Scientist: Our target is a GCN5-related N-acetyltransferase, or possibly one domain of it, from a family that transfers acetyl groups from acetyl-CoA. The binder is a nanobody. Here is the target: MNGFNERHTGAVYRETISSFVKDEDDKTVDGILGEIKWGWLYIEGLWIADDVRGSGLGAKLLQQLEAYALSKGVSNVRLETTSFQALDFYVKQGYTVFGQLPDMPPTFTSYFLKKQTGI
And here is the starting nanobody: QVQLQESGGGLVQAGGSLRLSCAASGRTSSIDIMGWFRQAPGKEREFVAAVDASDGSTYNADSVKGRFTISRDNAKNTVSLQMNSLKPEDTAVYYCAALVSTDNPLELYLYWGQGTQVTVSS

Predicted starting complex, target first:
């Protein structure tokens, strides 16, 4: 990156981030995907295999992305989910529901959550 | 690379107790989480208990809550599972597992021990 490109604001800064857990056979067992855009970390997905669910791996993956975003000066994190079980997980990780939309998709409610890190 | 070795398994009568231990060797300073899983014959492996090395948070499966206690000695890189009030349905091979960071903090590896048999007779 040359010096001219570095003067562009955080408003145009965009980065896709992922973190994965692999087993000893180098097969991916768990993962998280996010994007830094417009000064926010958006959590796009978190996947935990059933046989390791509840073990703290999901929390660790989430913490890694949050810490990475914070190292880039990004302390605001958001996501959405239609699952009550994922909702409970994120609330335990310090996320707050700030909105919901019924019938998104039909017969489901989408919950919108946020968290401010670094405080 | 992390290697895990379980010990403390055996035969015990229902209502009894056992203490499992797991020793980690290799690149142990990079261990983020250590814990225990179990697999009974003909069943899928299931989570039992874990401890986060960074903040000491513990996690327990509902099926063992109140009966099993996980603890970690960071200086010795050892995790222990105290199993009380054992039931026949606790019979399984118990596996130690460790979640390990690499030099890239976004890459994590899950290592497994070879397992130790716990048999609870009725």
């Amino acid at each position: 990156m040359n010096g001219f490109n570095e003067r562009h604001t955080g408003a145009v800064y965009r980065e896709t981030i992922s973190s994965f857990v692999k087993d000893e056979d180098d097969k991916t067992v768990d993962g998280i995907l996010g994007e830094i855009k417009w000064g926010w970390l958006y959590i796009e997905g978190l996947w935990i295999a059933d046989d390791v669910r509840g073990s703290g791996l999901g929390a660790k993956l989430l913490q890694q992305l949050e810490a990475y975003a914070l190292s880039k000066g990004v302390s605001n994190v958001r996501l959405e989910t239609t699952s009550f079980q994922a909702l409970d997980f994120y609330v335990k990780q310090g996320y707050t529901v700030f909105g919901q939309l019924p019938d998104m998709p039909p017969t489901f409610t989408s919950y919108f959550l946020k968290k401010q890190t670094g405080i | 690379q992390v290697q895990l070795q379980e010990s403390g398994g055996g035969l015990v009568q229902a209502g009894g107790s056992l203490r499992l231990s797991c020793a980690a060797s290799g690149r142990t300073s990079s261990i983020d989480i250590m814990g225990w899983f179990r697999q009974a014959p003909g069943k899928e492996r299931e989570f039992v208990a874990a401890v986060d090395a960074s903040d000491g948070s513990t996690y327990n499966a509902d099926s063992v809550k109140g009966r099993f206690t996980i603890s970690r000695d960071n200086a010795k890189n050892t995790v222990s599972l105290q199993m009380n009030s054992l039931k026949p349905e606790d019979t399984a091979v118990y596996y130690c597992a460790a979640l390990v960071s690499t030099d890239n903090p976004l890459e994590l590896y899950l290592y497994w021990g070879q397992g130790t048999q716990v048999t609870v007779s009725s």
How does the starting design sit?

Colleague: Mostly on three pieces of the target: the strand from S18 to K22, the helix carrying L57, K60, Q64, L65 and Y68, and the loop from D51 to G56. The nanobody's CDR3 runs along the strand, with L106, L108 and L110 pairing with F20 and K22 through backbone hydrogen bonds. L99, also in CDR3, packs against V21, L57 and K60. In CDR2, D52 forms a salt bridge with K60, while framework R45 forms one with D51. Numbering is sequential along each chain, not an antibody scheme. Every structure and every outcome we discuss is computed; none is a measurement.

Scientist: Start with L99W in CDR3. What does the larger aromatic do?

Colleague: L99W is predicted to stabilize the complex, so it joins the parent. L99 touches V21, L57 and K60. W99 keeps V21 and L57, gives up K60 and reaches V52. Tryptophan's larger nonpolar surface probably suits this mostly hydrophobic patch, although small shifts elsewhere, such as F37 now touching D51, may also contribute.

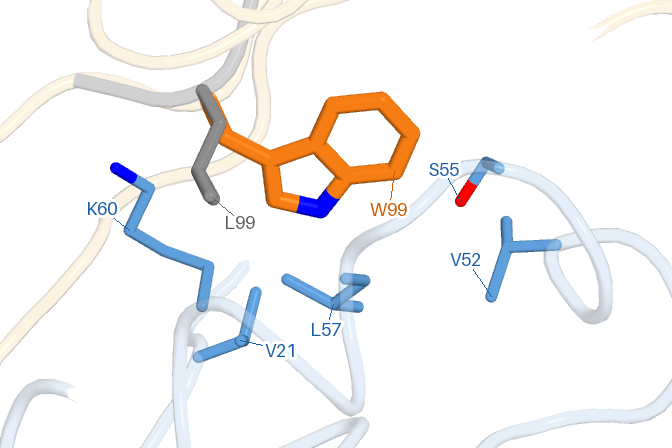
L99W, with the old side chain in gray, the new one in orange and target residues V21, V52, S55, L57 and K60 in blue. Dashes in these pictures mark polar contacts in a single prediction; the text counts only contacts that most of the models share.

Scientist: Next is Y111N, near the end of CDR3. It swaps a large aromatic for a small polar side chain.

Colleague: Predicted affinity is lower with Y111N, and the parent stays as it is. Y111 packs against the target's E24, whereas N111 has no lasting contact with the target. Binder residues F37 and Y109 also lose their contacts with D51 and D26. The shorter side chain probably leaves the E24 side of the interface less well covered.

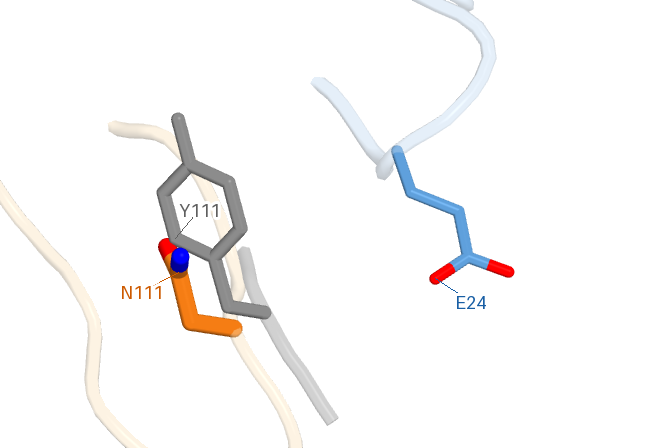
Y111N beside target residue E24.

Scientist: And Y109M, two positions earlier?

Colleague: This variant is predicted to stabilize the complex, and M109 is carried forward. The contacts don't explain why. Y109 packs on K22 and D26 and hydrogen-bonds to D26; M109 keeps only the packing on K22. Nearby, E107 loses a salt bridge with K22, while L106 gains contact with L65. On paper, more polar contact is lost than gained.

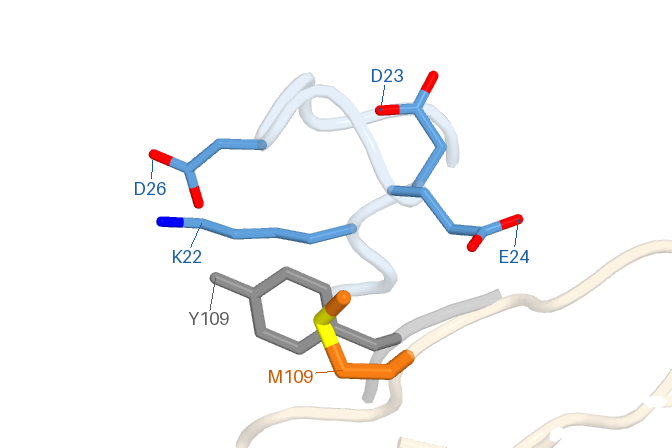
Y109M with target residues K22, D23, E24 and D26.

Scientist: Does L110Y, between those two positions, help or hurt?

Colleague: It is predicted to destabilize the complex, so L110 remains. The backbone pairing with K22 survives, and Y110 even adds packing on V21 and V29. However, neighboring Y111 lets go of E24. One possible reason is that the bulky ring disturbs its surroundings, at a cost its own new contacts don't repay.

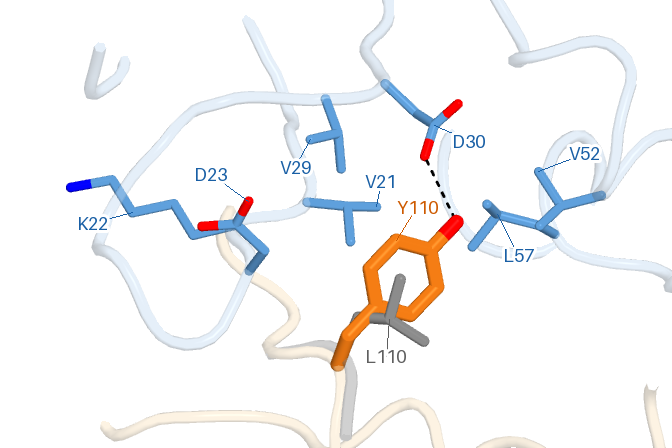
L110Y with target residues V21, K22, D23, V29, D30, V52 and L57.

Scientist: Now L106H, which puts a polar ring where there was a greasy side chain.

Colleague: Predicted affinity drops, and the parent keeps L106. That leucine packs on S19, L65 and Y68, and its backbone hydrogen-bonds to S19 and F20. H106 keeps the F20 pairing and the contact with Y68, and its side chain gains a hydrogen bond to the backbone of S18. It loses S19 and L65. Histidine is more polar than leucine, so it is probably a poorer match for L65.

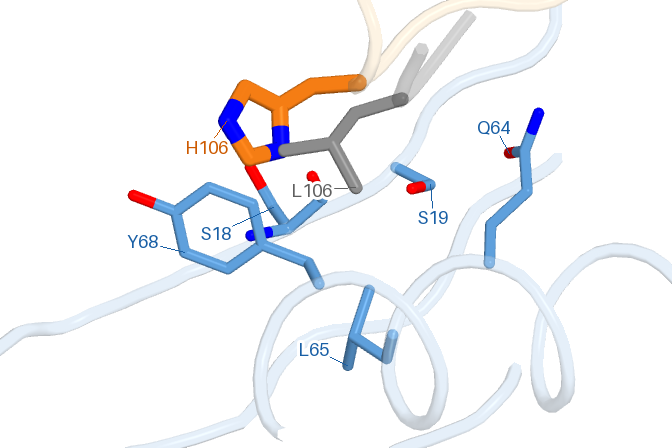
L106H with target residues S18, S19, Q64, L65 and Y68.

Scientist: What about A50P in CDR2?

Colleague: That one is predicted to destabilize the complex, and A50 stays. Both A50 and P50 pack on S55, so the direct contact hardly changes. The differences lie nearby: D52 loses its salt bridge with K60, I33 loses its packing there, and D32 forms a salt bridge with K60 instead. Proline is rigid, which may shift the CDR2 backbone enough to disturb these neighbors.

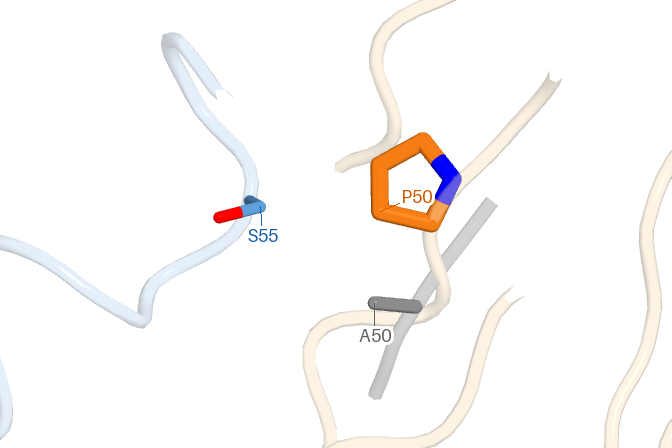
A50P with target residue S55.

Scientist: P105F goes the other way, replacing a proline with a large aromatic. How does it do?

Colleague: The model expects weaker binding, so P105 is retained. P105 only grazes Q64, whereas F105 packs on Y68. Meanwhile L106 loses L65, L108 loses Q64, and F47 loses its backbone pairing with D51. Phenylalanine's bulk probably gains one contact at the expense of better-placed neighbors.

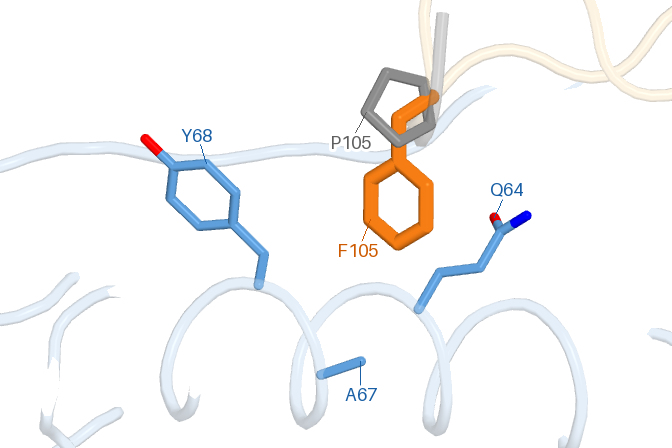
P105F with target residues Q64, A67 and Y68.

Scientist: Back to position 111, this time with Y111H.

Colleague: Predicted affinity is about the same, and the parent is unchanged. Y111 packs on E24, while H111 hydrogen-bonds to it. The likely reading is that a polar contact with this acidic residue can stand in for the tyrosine's packing.

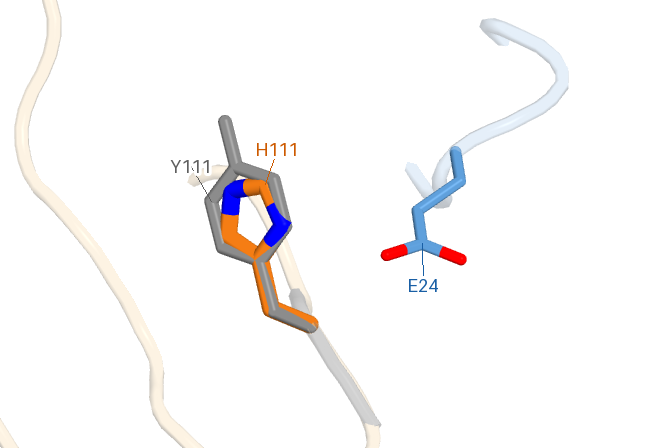
Y111H with target residue E24.

Scientist: Then Y111T, which is smaller and has no ring?

Colleague: Again there is no clear predicted difference, so Y111 stays in the parent. T111 only brushes E24, but the backbone of neighboring W112 picks up a hydrogen bond to that same residue. This may compensate for the smaller side chain. In the earlier asparagine variant, made when position 109 was still tyrosine, no such replacement appears.

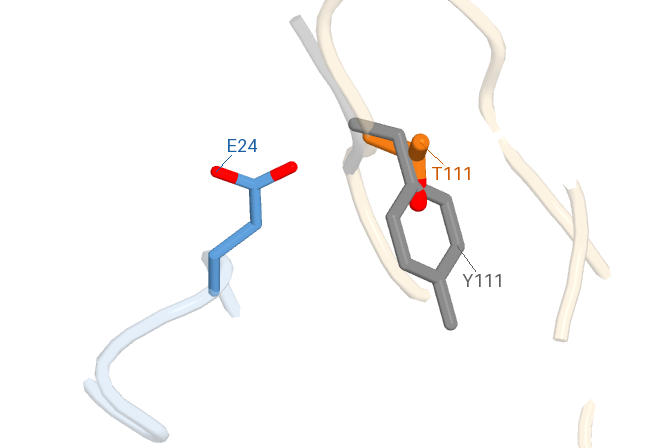
Y111T with target residue E24.

Scientist: Position 109 is now methionine. What happens with M109R?

Colleague: M109R is predicted to stabilize the complex, and R109 enters the parent. It keeps the packing on K22 and adds a salt bridge with D26, while W112's backbone gains a hydrogen bond to E24. The positive charge probably suits this acidic loop. Contact with D26 can't be the whole story, though: methionine ranks above tyrosine here without it.

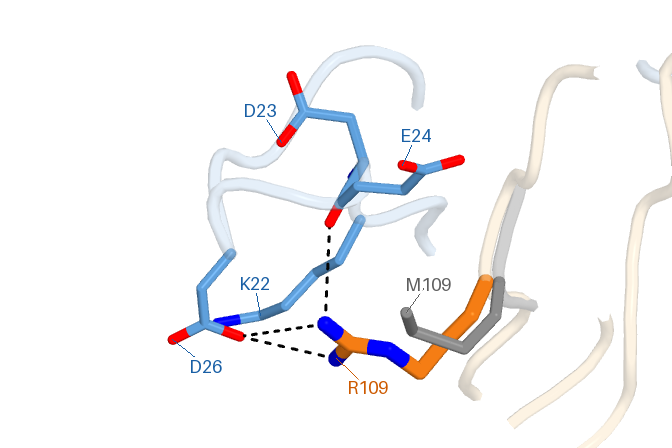
M109R with target residues K22, D23, E24 and D26.

Scientist: L106A trims the leucine at 106 almost to nothing. How much does that matter?

Colleague: A great deal: the complex is predicted to be strongly destabilized, and L106 stays. The leucine packs on S18, S19, L65 and Y68, and its backbone bonds to S19 and F20. A106 keeps only the F20 pairing. Alanine is probably too small to fill the space between strand and helix. E107 also ends up near D26, an unfavorable meeting of two negative charges.

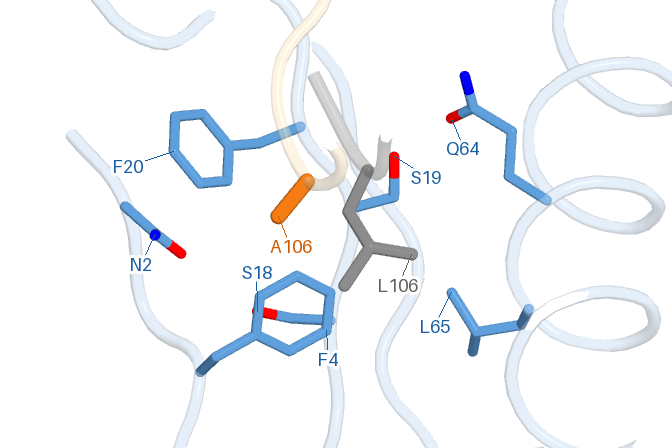
L106A with target residues N2, F4, S18, S19, F20, Q64 and L65.

Scientist: What does L110R do, placing a second arginine right beside R109?

Colleague: Predicted affinity is higher, and R110 is carried forward. The listed contacts give little explanation. L110 and R110 make the same backbone pairing with K22, and the arginine side chain shows no lasting contact of its own. The one gain is W112 packing on V52. General attraction to the acidic residues nearby is possible, but no salt bridge supports it.

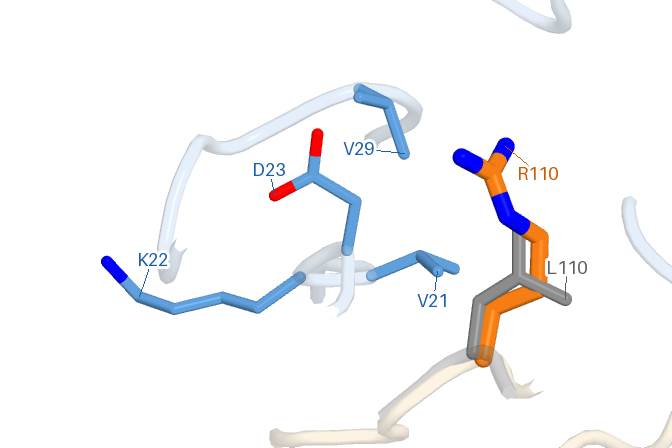
L110R with target residues V21, K22, D23 and V29.

Scientist: And N104L, at the tip of CDR3?

Colleague: The change is predicted to destabilize the complex, leaving N104 in place. N104 barely reaches F20, and L104 makes no lasting contact at all. L106 gains packing on Q64, but W112 loses V52. Perhaps a nonpolar side chain with nothing to pack against is simply a poor exchange for a polar one; the contacts don't settle it.

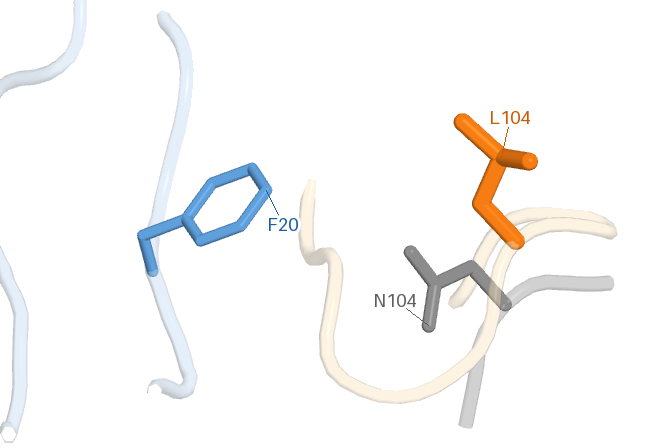
N104L with target residue F20.

Scientist: I33L in CDR1 only moves a branch point. Does the model notice?

Colleague: Barely, if at all: predicted affinity is about the same, and the parent keeps I33. The isoleucine packs on L57 and K60, while L33 keeps L57 and loses K60. The two side chains are similar in size and equally nonpolar, which probably explains the small effect.

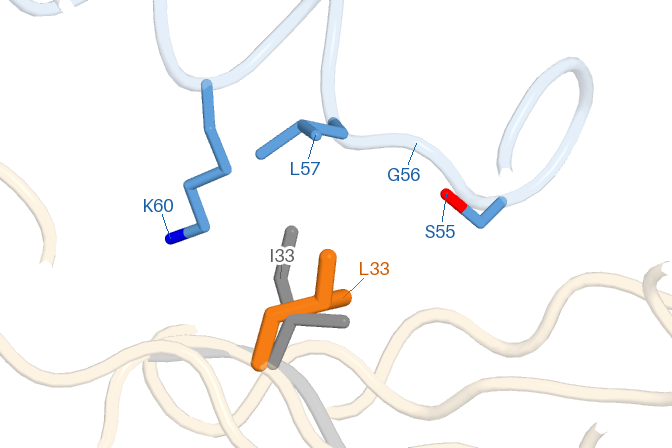
I33L with target residues S55, G56, L57 and K60.

Scientist: D52I removes a charge from CDR2. What follows?

Colleague: No clear change in predicted affinity, so D52 remains. Its salt bridge with K60 disappears, as does S54's hydrogen bond to K60, and I52 only skims S55 and G56. But D32 in CDR1 forms a salt bridge with K60 instead. A second acidic residue close by probably covers for the one removed.

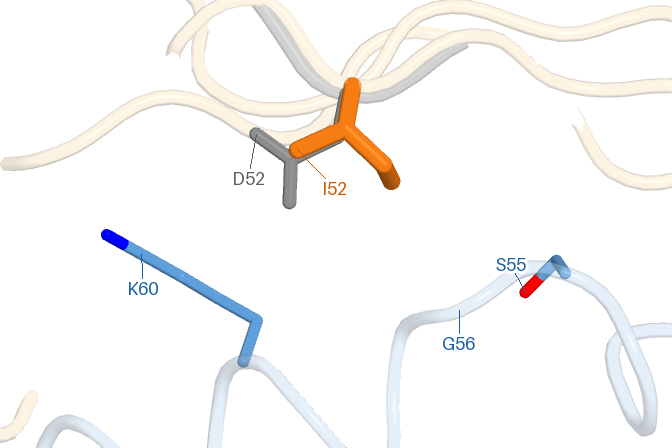
D52I with target residues S55, G56 and K60.

Scientist: L108F puts an aromatic in the middle of the strand pairing. Is that tolerated?

Colleague: Not well: predicted affinity is lower, and L108 stays. F108 keeps the backbone pairing with F20 and K22 and the packing on V21 and Q64, then adds K60 and L61. Yet L106 trades L65 for Q64, and Y111 loses E24. The larger ring probably crowds the space, so its extra contacts come at its neighbors' expense.

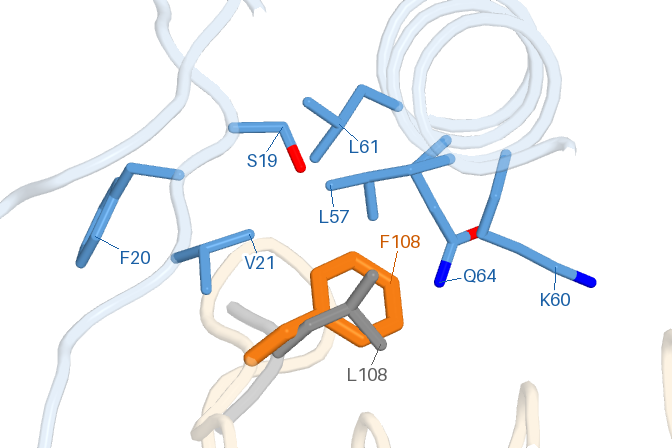
L108F with target residues S19, F20, V21, L57, K60, L61 and Q64.

Scientist: If alanine is too small at 106, what about L106F?

Colleague: It is predicted to destabilize the complex severely, and the parent keeps L106. F106 still packs on S18 and Y68 and pairs with F20, but it loses S19, including the backbone hydrogen bond, and L65. Nearby, L108 drops Q64. Phenylalanine is probably too bulky here. Histidine, alanine and phenylalanine all lose the contacts with S19 and L65.

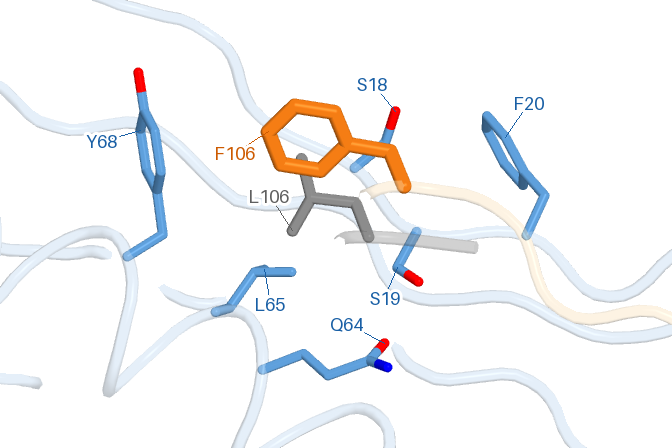
L106F with target residues S18, S19, F20, Q64, L65 and Y68.

Scientist: And Y59L, at the edge of CDR2?

Colleague: Predicted affinity is essentially unchanged, so Y59 stays. Y59 packs on S55 and G56; L59 touches them, and G54, only lightly. I33 loses L57 and S54 loses its hydrogen bond to K60, while F37 gains S55. This edge contact probably contributes little, so weakening it costs little.

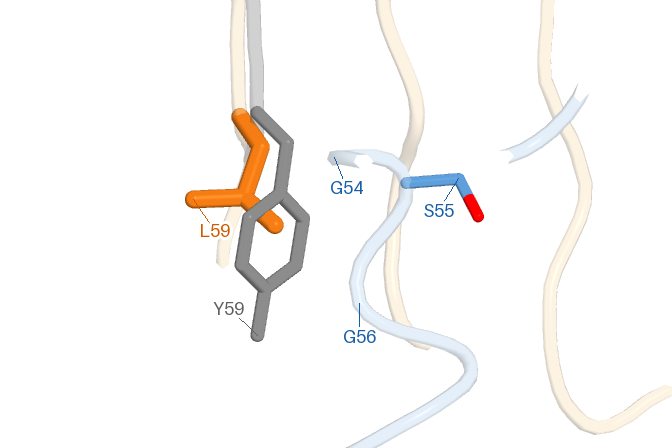
Y59L with target residues G54, S55 and G56.

Scientist: So which design finishes on top?

Colleague: The parent carrying L99W, L110R and arginine at position 109, which went from tyrosine through methionine. Its predicted affinity is far higher than the starting design's. The full sequence is: QVQLQESGGGLVQAGGSLRLSCAASGRTSSIDIMGWFRQAPGKEREFVAAVDASDGSTYNADSVKGRFTISRDNAKNTVSLQMNSLKPEDTAVYYCAAWVSTDNPLELRRYWGQGTQVTVSS

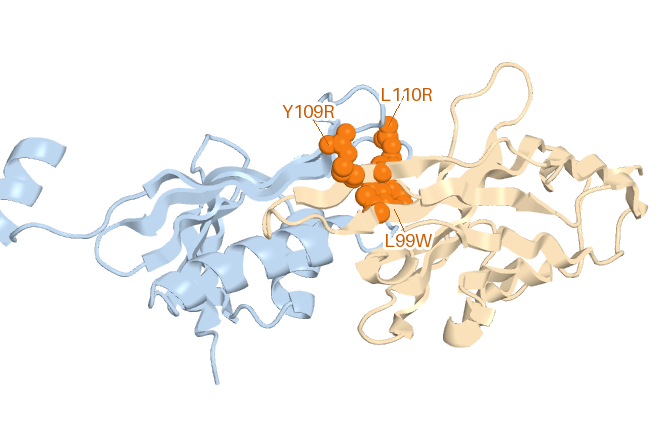
The whole final complex, with the target in pale blue, the nanobody in pale orange and the side chains that differ from the start as orange spheres.

Scientist: What does this target want from a binder, then?

Colleague: The predictions favor a CDR3 that pairs with the strand from F20 to K22 and fills the space between that strand and the helix. Position 106 is the most demanding: keep leucine, because a smaller, larger or more polar side chain loses S19 and L65. Leucine also does better than phenylalanine at 108. At 99, a large aromatic suits the patch formed by V21, V52 and L57.

Near D23, E24 and D26, arginine is favored at 109, where it can pair with D26. It is also favored at 110, though the reason is unclear, while tyrosine there is not. At 111, tyrosine, histidine and threonine are about equal; asparagine does worse, in a slightly different parent.

K60 wants an acidic partner, but D32 can apparently stand in for D52. Positions 33 and 59 tolerate leucine. Avoid proline at 50, phenylalanine at 105 and leucine at 104. Above all, don't judge a change by its own new contacts alone: several bulky side chains gain some here and still rank lower, often as their neighbors lose theirs.